# Fitting a nanobody to a helix and loop on OmpR

This site on the bacterial transcriptional regulator OmpR posed a mixed chemical problem. Leucines, phenylalanines and prolines from a helix and a neighbouring loop formed a greasy patch, bordered by charged residues, mostly arginines and lysines. A binder had to cover the nonpolar surface while accommodating those charges.

Target sequence: MSNPAALAEGEKILVVDDDARLRRLLERFLDEQGYRVRAVENTEQMDRLLSRELFQLVVLDLMLPGEDGLTACRRLREQNNQVPIIMLTAKGDEGSRIQGLELGADDYLAKPFNPRELLARIKAVLRRQAPLVPGAPAGADEVVTFGDYQLFLATRELKKGDEVHMLTTGEFAVLKALVQHAREPLTRDKLMNLARGREWDALERSIDVQISRLRRLIEPDPSKPRYIQTVWGVGYVFVPDGNARKA

Starting nanobody: QVQLVESGGGLVQAGDSLTLSCAASGRTSEIFTMGWFRQHPGKEREFVASIDLILGLEYYADSVKGRFTISRDDVKNMVYLQMNSLKPEDTAVYYCAASKAFWPLDEAEDYDYWGQGTQVTVSS

This is the structural model for those sequences.
Amino acid sequence: MSNPAALAEGEKILVVDDDARLRRLLERFLDEQGYRVRAVENTEQMDRLLSRELFQLVVLDLMLPGEDGLTACRRLREQNNQVPIIMLTAKGDEGSRIQGLELGADDYLAKPFNPRELLARIKAVLRRQAPLVPGAPAGADEVVTFGDYQLFLATRELKKGDEVHMLTTGEFAVLKALVQHAREPLTRDKLMNLARGREWDALERSIDVQISRLRRLIEPDPSKPRYIQTVWGVGYVFVPDGNARKA
Amino acid sequence: QVQLVESGGGLVQAGDSLTLSCAASGRTSEIFTMGWFRQHPGKEREFVASIDLILGLEYYADSVKGRFTISRDDVKNMVYLQMNSLKPEDTAVYYCAASKAFWPLDEAEDYDYWGQGTQVTVSS
């Protein structure tokens, strides 16, 4: 069944709440509404996922052990992370609600909450988010920059400073697919489909071989890759800043 | 608008079991939690148990854990409270309640719809 709508991925939501029951309920509810959901229990786990994957919205509990949600929201905004945030607050905590909005949260919702109201607020925030996201500028089809590298899409050149390296057809196809889907974990099959083209050579049909070659070219230590990371059980993901956000 | 009707109350002996039922009707697609509260003579309503209508996760007051079980039948729009090992202190009017909200819901203010109550009397 090949439906163009079936190729569209649902918007990805990160839920941060230390209550396992609520995480399971939100995962099920939002998944049934067509969203892709990851749920974690603290801001350390939140930071790890945000450094590797693109999320369209975060549902962030205020009352977290360790770093609380208000502190996390402030920290994300100070780091210029503009991911939309809906704060989950305690009943009657108007002061924290005001502080959250002042620090850059996009909306709030007091617990206990109506899940249909959360859904409506998610939709409203995502509607306001549209095309102000950096990383989709008009010039992306010519040059993609990561670390000290510049990838020239028209000429298949990879530059590091003054050094210019021509990529093989296989290397270019895979790297292009990865950089155009930055922070999106791609299965081997999806990478193959994105990289497939008239120029794809039968001798270079193994995705793992192309990844190995690319890592040797762009990673400071190919055995500890920063830009092209393995996502166990899924495939590969391109991380443009090499996890610099976490450091 | 949701209507809730309790049934199954009555007089029993200490140590007996009793099952309460709650039938929900009307706009039941708007509710996400159902629960039971009870009111002892001269006291405010207190939480007994709740169940969410998405995953069926159950929550119990400490005073009834291990003795009471909440369950649901989504086809019939019914919620049940199985009460085992009843004690005289379980004597109360039991109310079914439903909420448009999710987790956590152990306060009466969090519930939008209420039944009229059913009396449970446990004699020693």

Residues are numbered sequentially along each chain, without an antibody numbering scheme. All structures and rankings here were computed, so they are predictions of binding and not measurements.

In the starting model, the binder's CDR2 lay along the target helix from R21 to F29, and CDR1 sat near target P115 and R116. CDR3 placed F102 and W103 on the greasy patch, while its E107 and D110 formed salt bridges with target K91. Each variant was made from the running best and compared with it.

## S29W

The S29W variant ranked lower than the starting design and was dropped. Binder S29, in CDR1, hydrogen-bonded to target R116 through its backbone. Tryptophan kept that bond, which needs no particular side chain, but its large ring found no new contact. Over in CDR3, W103 lost its hydrogen bond to target D19, a possible cost with no obvious link to the mutation.

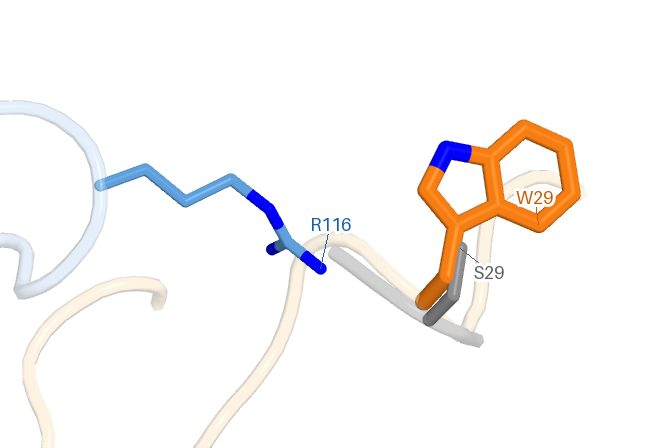
S29W beside target R116, with the old side chain in gray, the new one in orange and the target's residues in blue. These views use one predicted model apiece and draw its polar contacts as dashes; the discussion ignores those that don't recur across predictions.

## L55P and L105F

Combining L55P in CDR2 with L105F in CDR3 gave a variant that ranked far lower. Binder L55 had rested against target R24, L25 and R28, and binder L105 against target P112. The variant could not be placed reliably, so there were no new contacts to compare. Proline might have distorted CDR2, or phenylalanine might have crowded the target loop, and this pair could not separate the two effects.

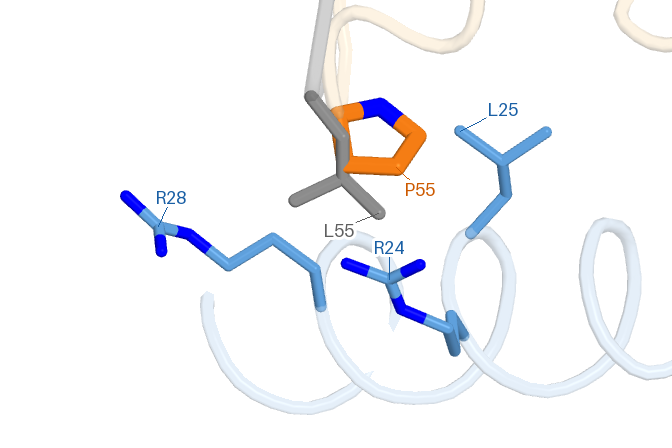
L55P with target R24, L25 and R28, shown in the earlier design's pose.

## F102Y

With F102Y, the design ranked far lower. Binder F102 sat among target L22, L25, L26, F113 and P115, and made a backbone-to-backbone hydrogen bond with F113. The tyrosine version had no trustworthy binding geometry. Tyrosine adds only a hydroxyl, but that group needs room and a hydrogen-bond partner, and this nonpolar pocket probably offered neither.

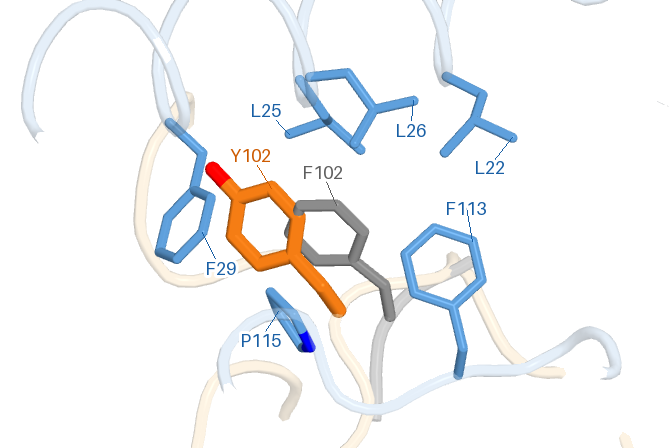
F102Y among target L22, L25, L26, F29, F113 and P115, shown in the earlier design's pose.

## K100R and F102N

The CDR3 pair K100R and F102N also ranked far lower. Binder K100 had only grazed target N114 and P115, whereas F102 had filled the pocket, and the model found no convincing placement after the change. Asparagine is small and polar, so it seemed the likelier culprit, consistent with a pocket that disfavors polar groups. Arginine was never tested alone, however. The starting design remained the running best.

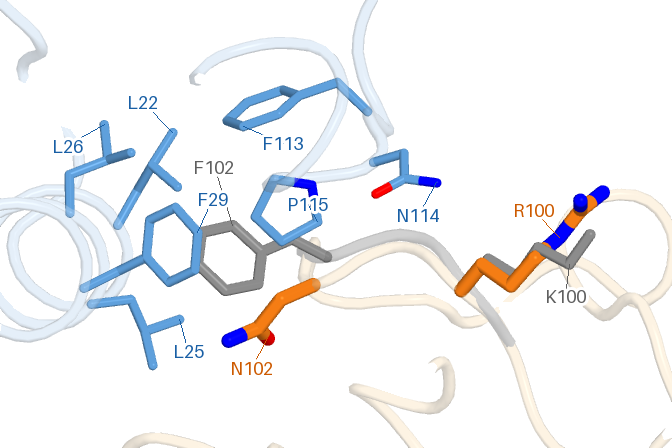
F102N and K100R near target L22, L25, L26, F29 and F113 to P115, shown in the earlier design's pose.

## F32Y and I54L

The variant with F32Y in CDR1 and I54L in CDR2 ranked higher and became the running best. Binder F32 had lain against target F29, P115 and R116. Tyrosine stayed against F29 and P115 and made a hydrogen bond to R116, a plausible fit where nonpolar surface meets a charged rim.

Binder I54 had touched target R28 and F29. Leucine, which branches farther from the backbone, kept both and also reached L25. Meanwhile, binder L105 lost contact with target P112. Either mutation could have supplied the gain, and both were carried forward.

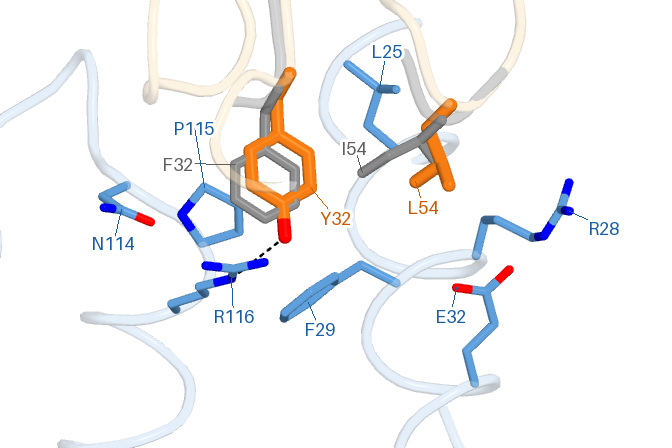
F32Y and I54L with target L25, R28, F29, E32, N114, P115 and R116.

## A101G

Removing a methyl group in CDR3 through A101G left the design ranked far lower. Binder A101 had nestled against target P112 and F113, while glycine only brushed F113. Binder Y59 gained contact with target R21, evidently without compensating. The methyl probably filled a small space against the loop, and it may also have steadied the backbone next to F102.

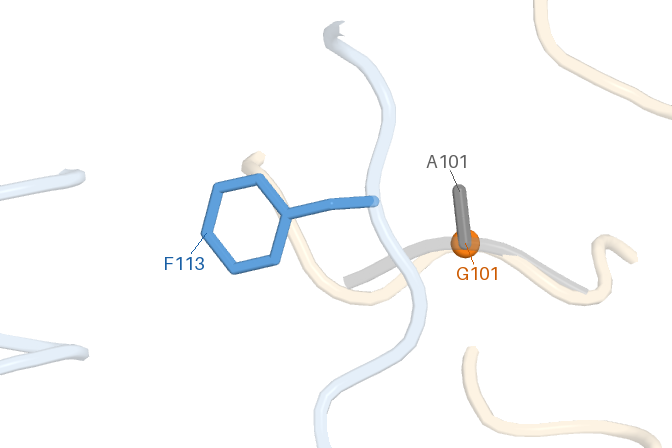
A101G beside target F113, with the earlier binder overlaid on the variant's pose.

## Y32L

Y32L ranked far lower than the running best. Binder Y32 had covered target F29 and P115 and hydrogen-bonded to R116, but with leucine the complex could not be modelled with confidence. A missing hydroxyl was unlikely to be the whole explanation, since phenylalanine had supported a pose here. The position appeared to need the flat face and reach of an aromatic ring.

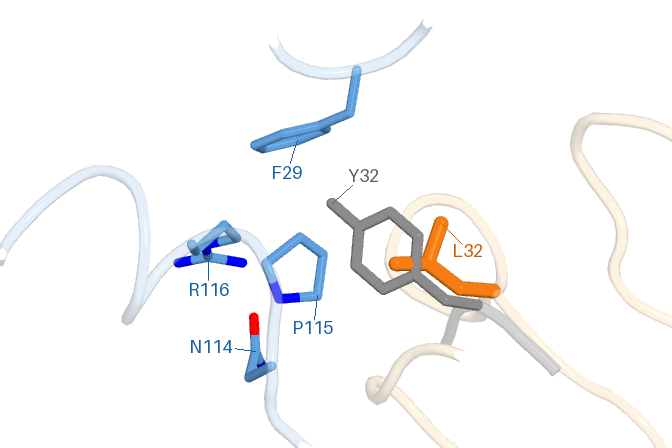
Y32L near target F29, N114, P115 and R116.

## P104G

The CDR3 mutation P104G ranked higher and was kept in the new running best. Both proline and glycine made only glancing contact with target P112, so the differences lay elsewhere. Binder L57 gained contact with target L25, binder Y59 with target R21, and binder K100 with target N114.

There were losses too. Binder A101 and W103 came away from target P112 and R21, respectively, and F102 lost its backbone hydrogen bond to target F113. Replacing rigid proline with flexible glycine may have let the binder settle differently, although the contacts alone did not show why the trade was favorable.

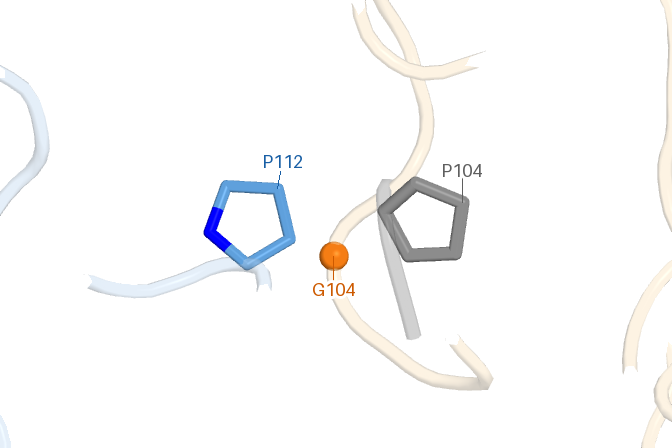
P104G next to target P112.

## L55P

On its own, L55P ranked far lower. Leucine had lain across target L25 and the flanking R24 and R28, whose long stems offer nonpolar surface. With proline, no dependable pose emerged. Proline has less reach, lacks a backbone NH and restricts the loop's shape, any of which could have mattered. This mutation might therefore account for the earlier result with L105F, though the background differed and L105F alone remained untested.

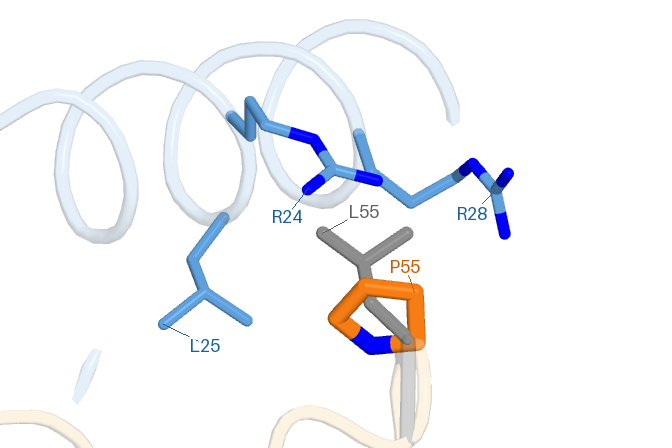
L55P against target R24, L25 and R28, shown in the earlier design's pose.

## E30F

E30F left the ranking essentially unchanged and was not adopted. Binder E30, in CDR1, had only skimmed target R116, while phenylalanine lay against it. Aromatic rings can pair well with arginine, but this contact at the edge of the site apparently offered little over having an acidic residue nearby.

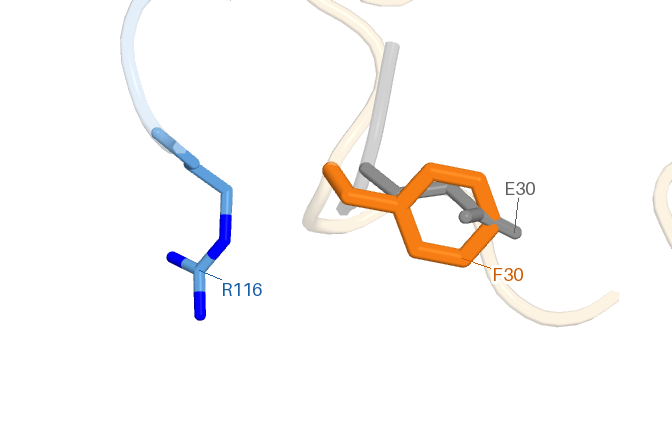
E30F beside target R116.

## A101V

The A101V variant ranked far lower. In the running best, binder A101 touched target F113, and valine extended this to P112 and N114. Binder F102 regained its backbone bond to F113 and W103 returned to target R21, but binder K100 lost target N114 and W103 lost target K111.

The added contacts did not translate into better predicted binding. Taken with A101G, this suggested a space sized for a methyl group, which glycine underfilled and branched valine crowded.

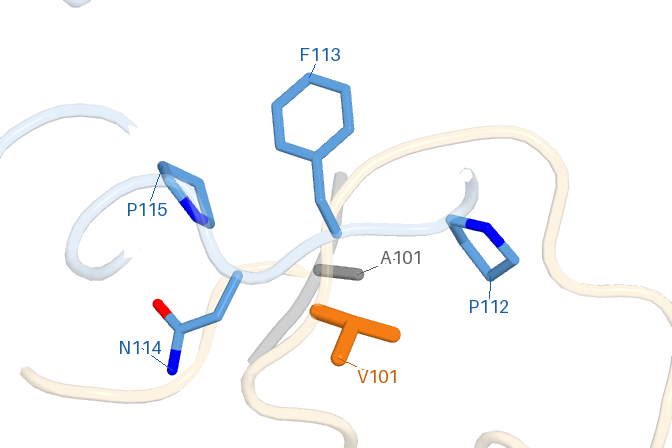
A101V with target P112, F113, N114 and P115.

## E30Y

With E30Y, the design ranked about level with the running best, which stayed in place. Tyrosine settled against target R116 where glutamate had made only slight contact, and binder S29 lost its backbone hydrogen bond to the same arginine. As with phenylalanine, a ring here brought no net advantage, suggesting a tolerant, peripheral position.

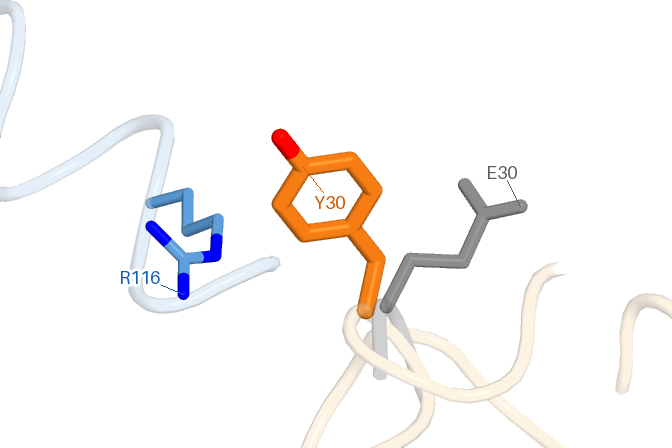
E30Y beside target R116.

## L57F

Enlarging a CDR2 side chain with L57F produced a variant that ranked higher and took over as the running best. Binder L57 had touched target R21 and L25. Phenylalanine kept both and added R24. Its broad ring probably covered the leucine and the arginine stems more fully, a good match for this partly greasy, partly cationic helix face. The gain came despite the loss of binder S29's backbone bond to target R116.

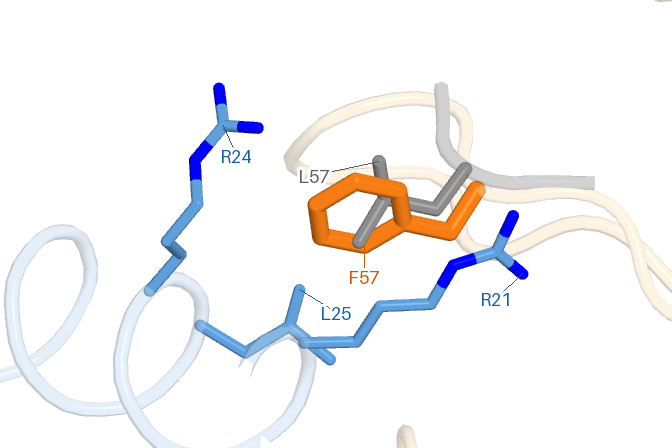
L57F against target R21, R24 and L25.

## E58T

E58T made no appreciable difference to the ranking and was not carried forward. Binder E58, in CDR2, hydrogen-bonded to target R21 through its backbone, and threonine did the same. A glutamate near an arginine might suggest a salt bridge, but the modelled interaction used the main chain, which likely explained why the charge was dispensable.

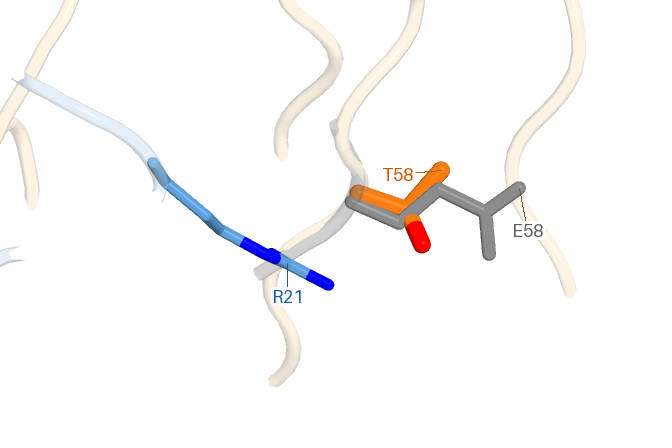
E58T next to target R21.

## L54G and E58I

Together, the CDR2 mutations L54G and E58I ranked lower and were discarded. Binder L54 had covered target L25, R28 and F29, whereas glycine offered only a backbone hydrogen bond to R28. Isoleucine preserved position 58's backbone bond to target R21.

Elsewhere, binder Y32 and F102 recovered hydrogen bonds to target R116 and F113, respectively, but F102 lost contact with target F29 and W103 with target L25. Reduced nonpolar coverage from L54G was the more plausible cause, given the tolerance of E58T, but neither mutation was tested alone.

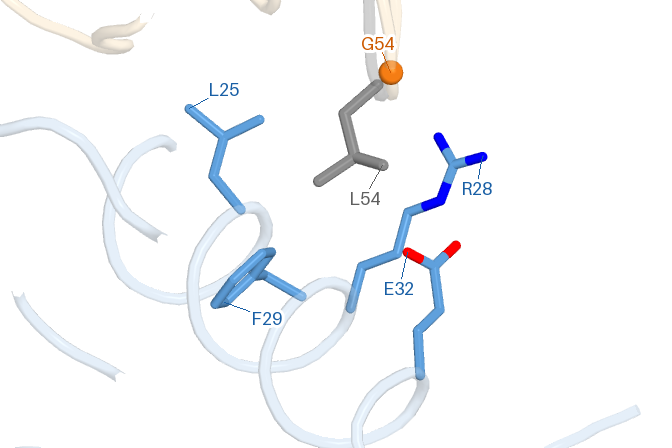
L54G near target L25, R28, F29 and E32.

## The final design

The overall best carried F32Y, I54L, L57F and P104G. It ranked far higher than the start and had a confidently predicted interface.

Final nanobody: QVQLVESGGGLVQAGDSLTLSCAASGRTSEIYTMGWFRQHPGKEREFVASIDLLLGFEYYADSVKGRFTISRDDVKNMVYLQMNSLKPEDTAVYYCAASKAFWGLDEAEDYDYWGQGTQVTVSS

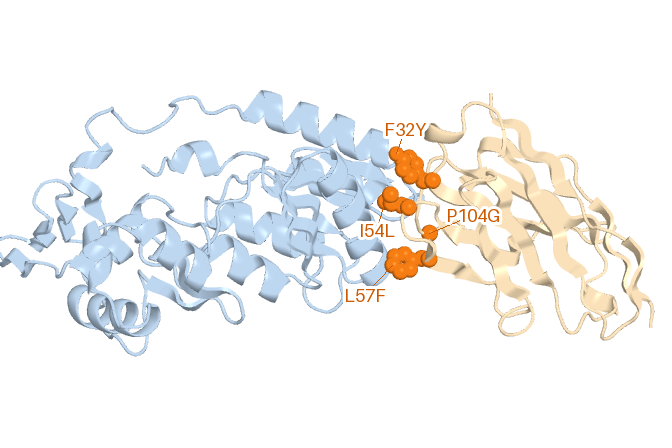
The whole final complex, with the target in pale blue, the binder in pale orange and side chains that differ from the start as orange spheres.

## What this target wants from a binder

The predictions favored a nonpolar center, with binder F102 among target L22, L25, L26, F29, F113 and P115. Beside it, position 101 did best with alanine, and position 104 did better with glycine than proline. Binder W103 hydrogen-bonded to target D19, and E107 and D110 paired with target K91, although these residues were never varied.

Along the target helix, the favored arrangement was leucine at binder positions 54 and 55 and phenylalanine at 57, covering target L25 and the surrounding arginines. Binder position 32 appeared to need an aromatic ring against target F29, P115 and R116. Its tyrosine hydrogen bond was absent from the final model, so the ring was the more consistent feature.

The predictions argued against polar groups at binder position 102, glycine or valine at 101, proline at 55, leucine at 32, tryptophan at 29 and, less certainly, glycine at 54. Positions 30 and 58 tolerated the single mutations tried but gained nothing from them. Overall, the models favored side chains that closely fitted the greasy patch and the arginine stems, and an extra contact or hydrogen bond was no guarantee of a higher rank.